# Side-chain preferences at a minibinder–diguanylate cyclase interface

The target was a diguanylate cyclase from *Shewanella septentrionalis*, possibly a single domain of the protein.

Target sequence: MVLLCALLWEVNRLYVATQRANESLYQQSFKDTLTGLFNRRYLESQLAIHIDHAKRHKEPLCLLVLDVDHFKAFNDQHGHLAGDDCLVTVAKQLEQSLYRPADFIARYGGEEFIVVLPHTDAKDGMQIAERLRLNVSAEKIEYQGQLLSVTISIGCAVLRHSEETAQSLLIAADSALYQAKAAGRNCVKVAVD

Starting minibinder, 63 residues: MLEDIFEENAEEMRRALEAGVSPEEFAAAFPEEFRAFKARQGGADDDEDDNFRFFYRHVALYL

This is the structural model for those sequences.
């Protein structure tokens, strides 16, 4: 009885330790440490899965690629710590502005974010993108007694063809984003065929 | 096509990406491809650092 209870207690302790270690590995592997958003690795694996699902079920899917406007200038003027606070604030506002359980957001690069919108056509994707853009522009970043703000530009692409891949969809959205930057920033552009 | 221009130097460009060169260094190493990228995308951004980053990312996504 005593030896069995001690063994069961040790097995439970090892089980709990194993679960904590597994959770830590998950966070290290799939989460961005600065923003707490999903990282690039998670986005790349999950986007391919969602595209395959949408193609099989003939469902719309929208991809948004977002980039913080003038981020290098922001860092040059206010320092990299202010830049980190900016990215955290933007990430939080983007996450809070996505209400649907299937939508997800990842930090893809330094100032780049990607939003995956399952079950979403171009019209609804544009509405969501405009909401994200406006909410980021309205948010204030408090740094050393100053209220700062930034805007984002957004490229929007919708799944159109049975031969489309995660790669081709990302290229389309990224090209639309570049056009948004060239058009004066703080706007949304939709990829065209 | 822009992709055809990238294919001529695809192996060298892939090696540069794997070597971890900066976006600015990458554009300097592949100046014809960089010019073609900016021209094809409907005109260059006025911020050259954005042009470097978007060229770098576009090639990385393509390759």
């Amino acid at each position: 009885m005593v030896l069995l209870c001690a063994l069961l207690w040790e097995v439970n302790r090892l089980y709990v330790a194993t679960q904590r270690a597994n959770e830590s590995l998950y966070q290290q592997s799939f989460k961005d440490t600065l923003t707490g958003l999903f990282n690039r690795r998670y986005l790349e694996s999950q986007l391919a899965i969602h595209i395959d699902h949408a193609k099989r079920h003939k469902e719309p899917l929208c991809l948004l690629v977002l980039d913080v406007d003038h981020f290098k200038a922001f860092n040059d003027q206010h320092g990299h710590l202010a830049g980190d606070d900016c990215l955290v604030t933007v990430a939080k506002q983007l996450e809070q502005s996505l209400y649907r359980p299937a939508d997800f957001i990842a930090r893809y690069g330094g100032e780049e974010f990607i939003v995956v919108l399952p079950h979403t056509d171009a019209k609804d994707g544009m509405q969501i993108a405009e909401r994200l853009r406006l909410n980021v522009s309205a948010e204030k970043i408090e740094y050393q007694g100053q209220l700062l703000s930034v805007t984002i530009s957004i490229g929007c692409a919708v799944l159109r063809h049975s031969e489309e891949t995660a790669q081709s969809l990302l290229i389309a959205a990224d090209s639309a984003l570049y056009q948004a930057k060239a058009a004066g920033r703080n706007c949304v552009k939709v990829a065209v065929d | 096509m822009l992709e055809d221009i990238f294919e001529e130097n695809a192996e060298e460009m892939r090696r540069a990406l794997e070597a971890g060169v900066s976006p600015e260094e990458f554009a300097a190493a592949f100046p014809e491809e960089f010019r073609a990228f900016k021209a094809r995308q409907g005109g260059a951004d006025d911020d050259e650092d954005d042009n470097f980053r978007f060229f770098y990312r576009h090639v990385a996504l393509y390759l």

The site on the target combined a helical face, running from Q167 to A182, with the acidic residues D67, E111 and E112 and nearby basic residues, including K72 and R185. The binder approached it with helix 3, helix 4 and the loop between them. All structures and binding outcomes described here were computed, and none came from experiment. Each step mutated the template, meaning the best design up to that point, and was judged against it.

## Helix 4 and the preceding loop

Modeling suggested that, upon F54Y in step 1, the binder lost much of its affinity for the target. In helix 4, F54 had packed against the target's D174, L177, Y178 and K181, whereas the tyrosine variant could not be placed reliably. Tyrosine adds only a hydroxyl, so this spot may have had little room for an extra polar group.

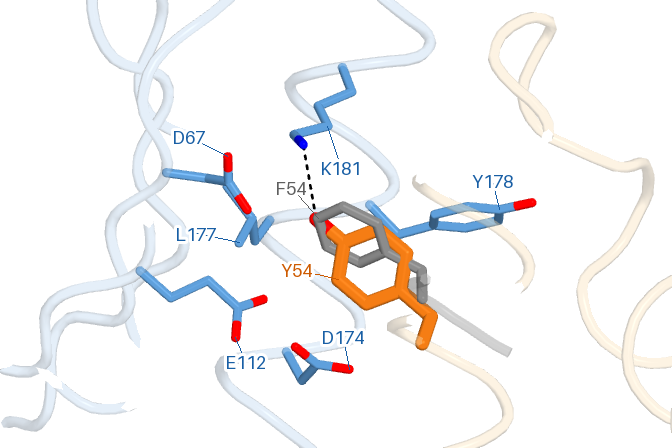
F54Y near target D174, L177, Y178 and K181, with the old side chain in gray, the new one in orange and target residues in blue. Dashes in these pictures mark polar contacts in a single prediction; the text counts only contacts that most of the models share.

When F54W and H58I were put into the binder in step 2, predicted affinity fell sharply. H58 had only grazed the target's I171, D174 and S175, and the double mutant had no dependable binding mode. The bulky indole was a plausible cause, although the two mutations could not be separated.

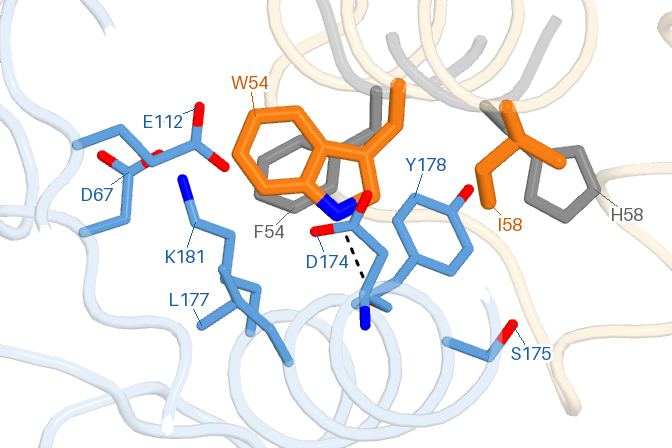
F54W and H58I, with target D174, S175, L177, Y178 and K181.

With D46L and D49K made in step 3, the binder was expected to bind about equally well. Loop residue 46 exchanged a salt bridge to the target's R185 for packing on Y178, K181 and A182. In helix 4, residue 49 still touched the target's K72 but no longer paired with its charge. Binder F37 also lost its packing on Y178, and D45 its bridge to R185. The new nonpolar contacts may have offset these losses, and the template was unchanged.

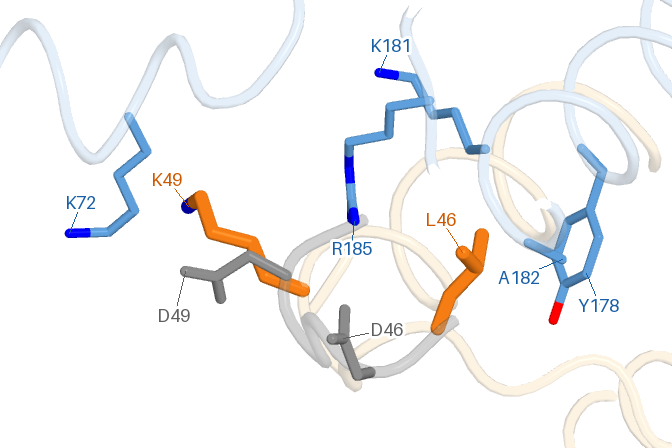
D46L and D49K, with target K72, Y178, K181, A182 and R185.

After A60E in step 4, the predicted affinity was higher. A60, in helix 4, had made no lasting contact, whereas the longer, negatively charged glutamate reached the target's R40. This added salt bridge probably explained the gain, and the variant became the template.

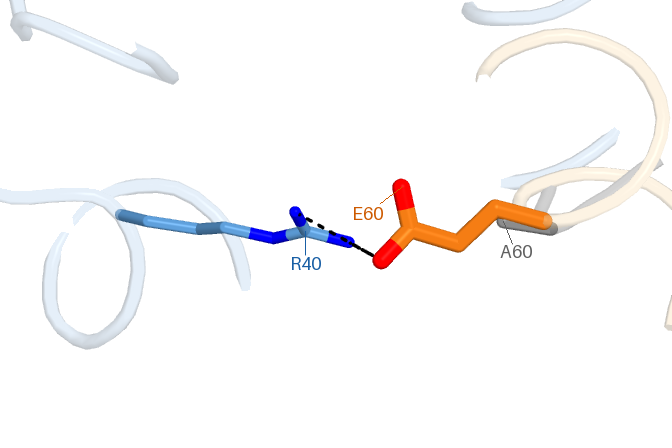
A60E beside target R40.

For the binder carrying R53L in step 5, the modeled association was strongly disfavored relative to the template. From helix 4, R53 had formed salt bridges with the target's D67, E111 and E112, despite lying near the like-charged K181. Leucine could not compensate this acidic cluster, which may be why no credible complex emerged.

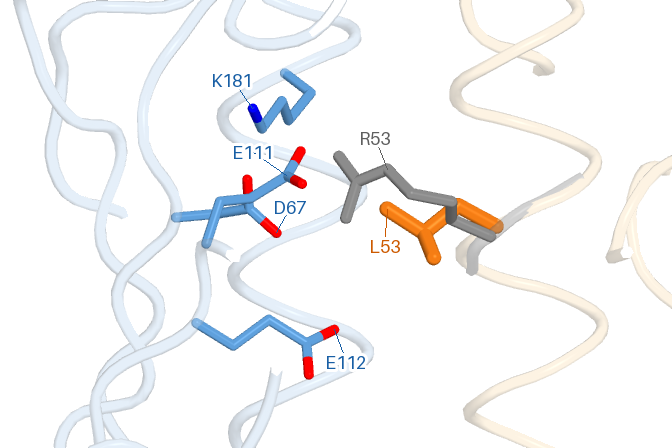
R53L, with target D67, E111, E112 and K181.

Modeling suggested that, upon A44S in step 6, the binder retained its affinity. Both side chains at this loop position merely brushed the target's Y178, so the hydroxyl apparently had little to offer. Binder D45 ceased packing on K181, and the mutation was not kept.

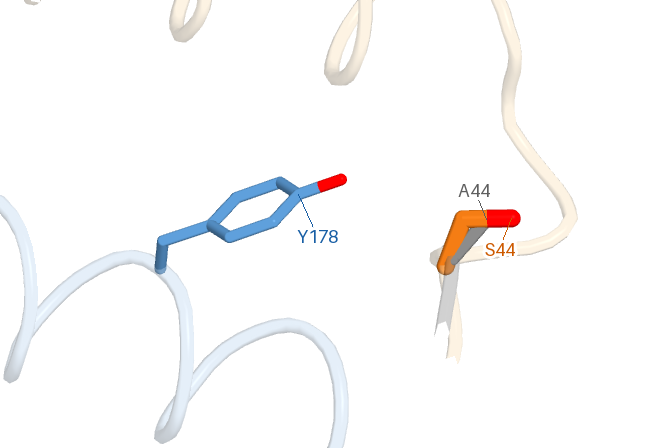
A44S beside target Y178.

## The acidic cluster and the neighboring helical face

When R53L and R57H were introduced together in step 7, predicted affinity dropped steeply. R57, one helical turn beyond R53, had bridged to the target's D67, E112 and D174, and a shorter, mostly neutral histidine was unlikely to replace it. The binding mode became uncertain, but R53L alone had already had that effect, so the cost of R57H remained unknown.

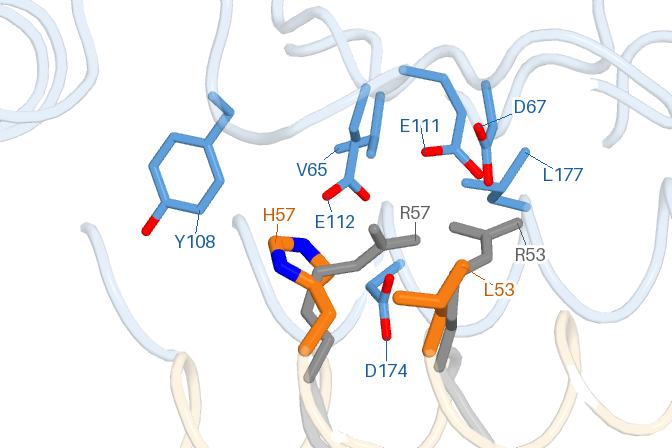
R53L and R57H, with target D67, E111, E112 and D174.

With F54E in step 8, the binder was expected to bind far worse. In this template the ring had packed on the target's D67 as well as D174, L177, Y178 and K181, and the mutant gave no trustworthy complex. Glutamate presumably both removed nonpolar surface and brought negative charge close to two aspartates.

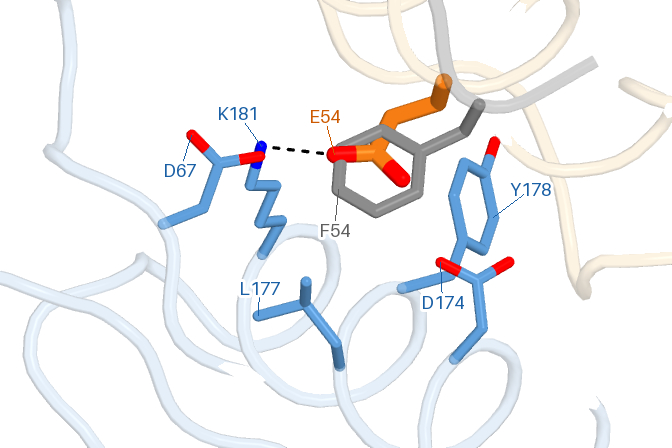
F54E, with target D67, D174, L177, Y178 and K181.

After D49E and R53Y in step 9, the computed affinity was lower. E49 scarcely reached the target's K72 and lost that salt bridge. Y53 packed on and hydrogen-bonded to E112, but arginine's charge pairing with the acidic cluster was gone. Either loss could have contributed.

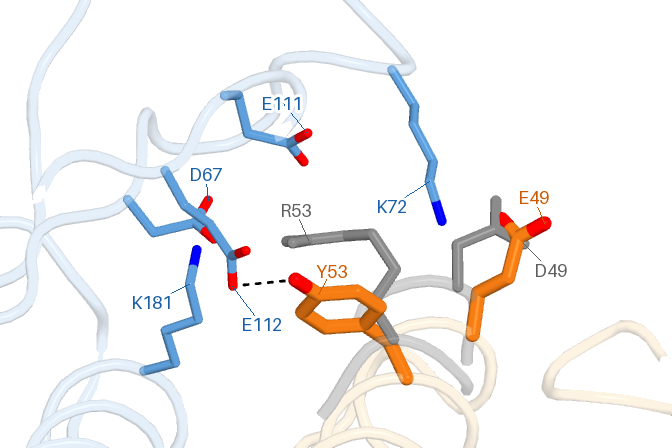
D49E and R53Y, with target D67, K72, E111 and E112.

For the binder carrying F54M and Y56K in step 10, the predicted association was disfavored. M54 kept the packing on the target's L177 and Y178 but not on D67, D174 or K181. Residue 56, also in helix 4, made no persistent contact in either form. A flexible chain probably filled the space less completely than a flat ring, although an indirect effect of Y56K could not be excluded.

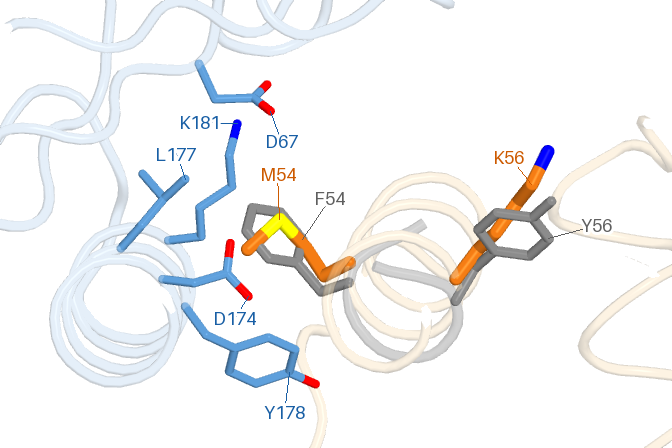
F54M and Y56K, with target D67, D174, L177, Y178 and K181.

Modeling suggested that, upon N51D in step 11, affinity stayed about the same. This helix 4 residue stopped packing on the target's Y178 but kept its hydrogen bond there, consistent with either side chain serving as an acceptor. The template retained asparagine.

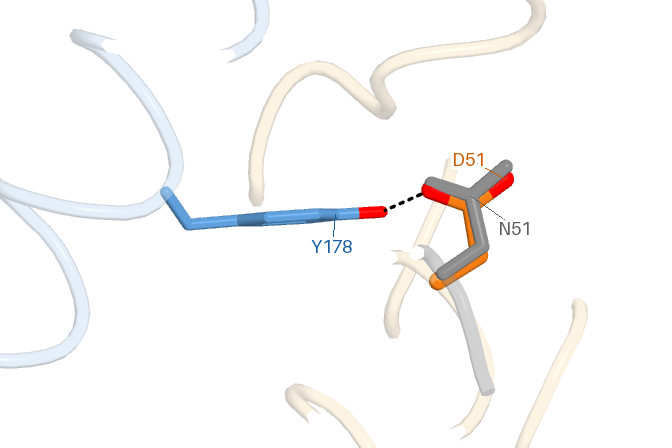
N51D beside target Y178.

When F54Y and L61F were combined in step 12, predicted affinity fell greatly. Near the end of helix 4, L61 had packed on the target's L170, I171 and D174, with a backbone hydrogen bond to Q167. The variant could not be positioned with confidence. Because F54Y had done the same unaided, this said little about phenylalanine at 61.

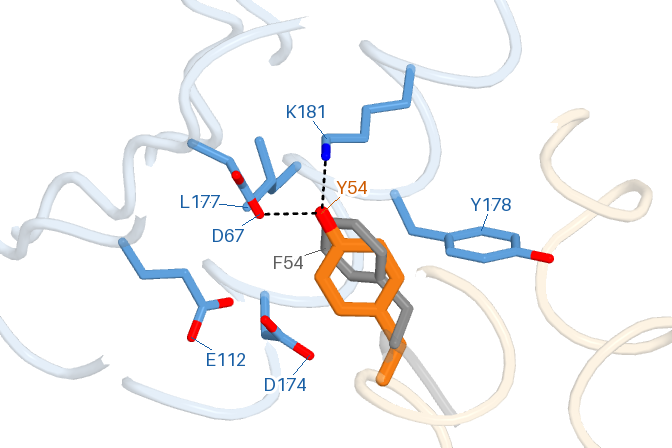
F54Y, with target D67, D174, L177, Y178 and K181.

## Contacts around the target's Y178

With D45L in step 13, the binder was expected to bind far better. In the loop, D45 had touched the target's K181 and formed a salt bridge with R185. Leucine gave up that bridge and packed on Y178, K181 and A182, while binder Q41 and G43 gained backbone hydrogen bonds to Q179 and Y178, respectively. The aromatic ring, the lysine's methylene groups and the alanine appeared to form a nonpolar patch, and covering it may have settled the loop. L46 had reached the same patch in step 3 without net benefit, but alongside D49K and other lost contacts. D45L entered the template.

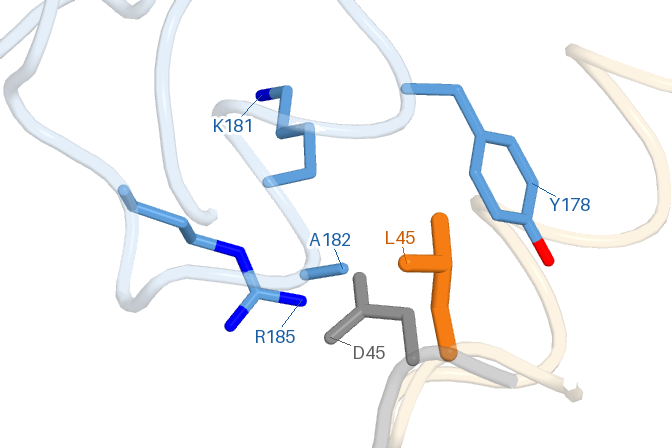
D45L, with target Y178, K181, A182 and R185.

After K38M and L45K in step 14, the predicted affinity was much lower, and no reliable complex was obtained. K38, in helix 3, had only skimmed the target's Y178. L45K was therefore the likelier, though unproven, cause, since it replaced the packed leucine with a positive charge near the target's K181 and R185.

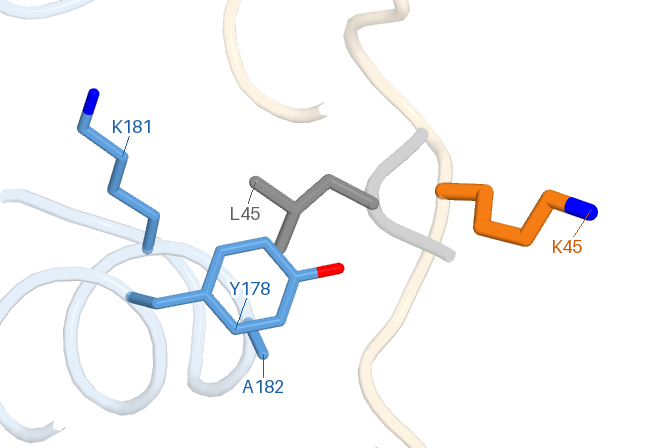
L45K, with target Y178, K181 and A182.

For the binder carrying L45W and R57N in step 15, the modeled association was heavily disfavored, with no well-defined binding mode. Tryptophan may have been too large for leucine's place. Asparagine, meanwhile, could not reproduce R57's salt bridges to the target's E112 and D174, and was probably too short to reach Y108. Neither mutation was tested alone.

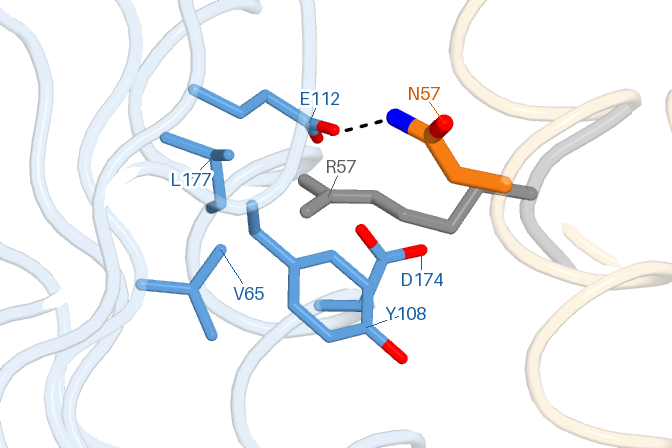
R57N, with target Y108, E112 and D174.

Modeling suggested that, upon Q41M in step 16, the binder kept roughly the same affinity. In helix 3, methionine preserved the packing on the target's Y178 and the backbone hydrogen bond to Q179, and it also touched S175. Binder H58 gained contacts with D174 and S175. These additions brought no clear predicted benefit, and the template stood.

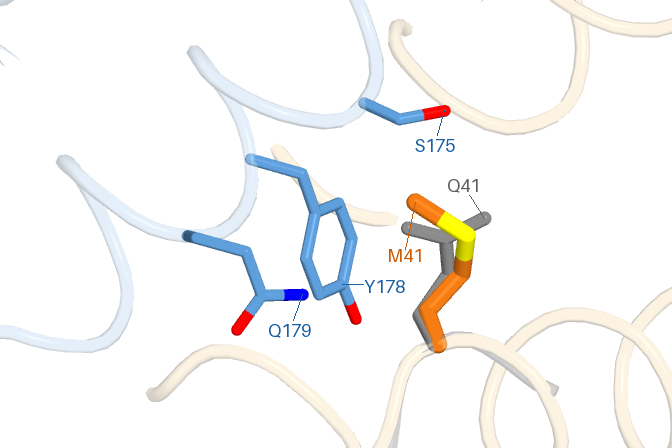
Q41M, with target S175, Y178 and Q179.

When F54Y was put into the template containing L45 in step 17, predicted affinity again fell sharply. This time the complex could be modeled: Y54 hydrogen-bonded to the target's D67 and packed on L177, Y178 and K181, but no longer on D174. The new bond evidently did not make up for the change, perhaps because accommodating the hydroxyl disturbed the ring's fit.

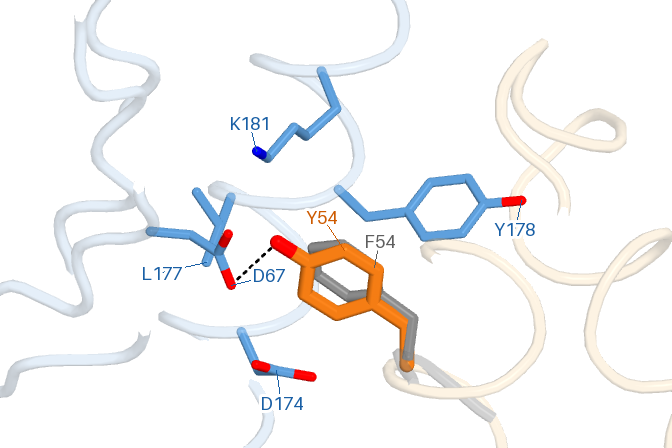
F54Y, with target D67, D174, L177, Y178 and K181.

With Q41M and H58R in step 18, the binder was expected to bind better. M41 packed on the target's S175 and Y178, although the backbone bond to Q179 was lost. Where H58 had hardly touched I171, R58 packed on it, formed a salt bridge with D174 and hydrogen-bonded to S175. Since Q41M alone had been neutral in the same template, arginine's reach and charge probably supplied the gain, with or without help from methionine. Both mutations were kept.

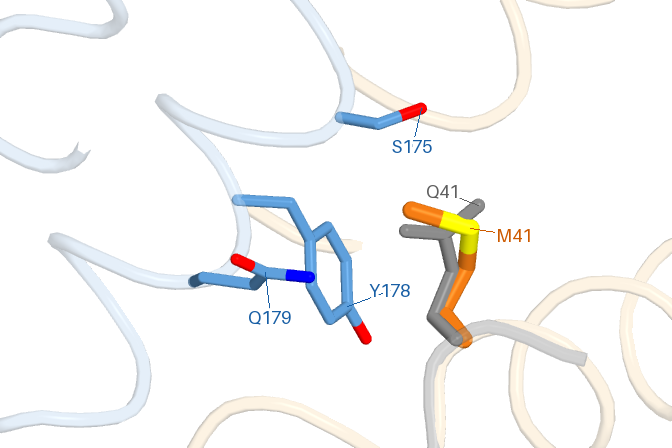
Q41M, with target S175, Y178 and Q179.

## The resulting interface

The best design carried Q41M, D45L, H58R and A60E. Its interface was modeled with confidence, and it was predicted to bind far better than the starting minibinder.

Final sequence: MLEDIFEENAEEMRRALEAGVSPEEFAAAFPEEFRAFKARMGGALDDEDDNFRFFYRRVELYL

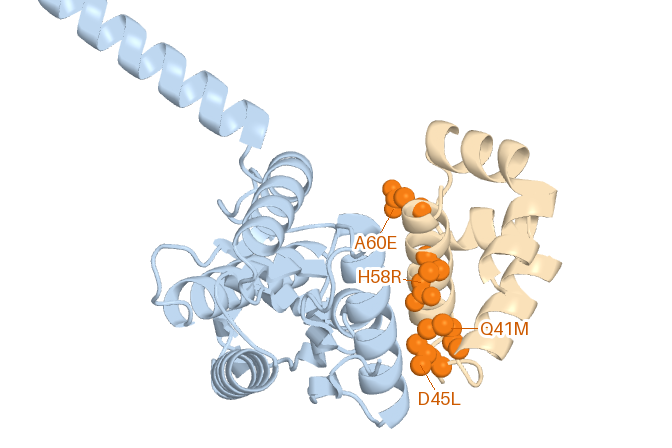
The final complex, with the target in pale blue, the binder in pale orange and side chains that differ from the start as orange spheres.

The predictions favored two nonpolar anchors on the binder: phenylalanine at 54, against the target's L177, Y178 and K181, and leucine at 45, over Y178, K181 and A182. They also favored complementary charges along helix 4, with arginine at 53 facing D67, E111 and E112, arginines at 57 and 58 around D174, and glutamate at 60 opposite R40. Binder F37 and L61 supplied further packing, and D46 and D50 paired with R185, while positions 41, 44 and 51 tolerated the single substitutions tried.

The changes to avoid, on these predictions, were a polar addition or a negative charge at 54 and the loss of arginine at 53. Less certainly, because they appeared only in double mutants, the models argued against tryptophan or methionine at 54, lysine or tryptophan at 45, and shorter, uncharged side chains at 57.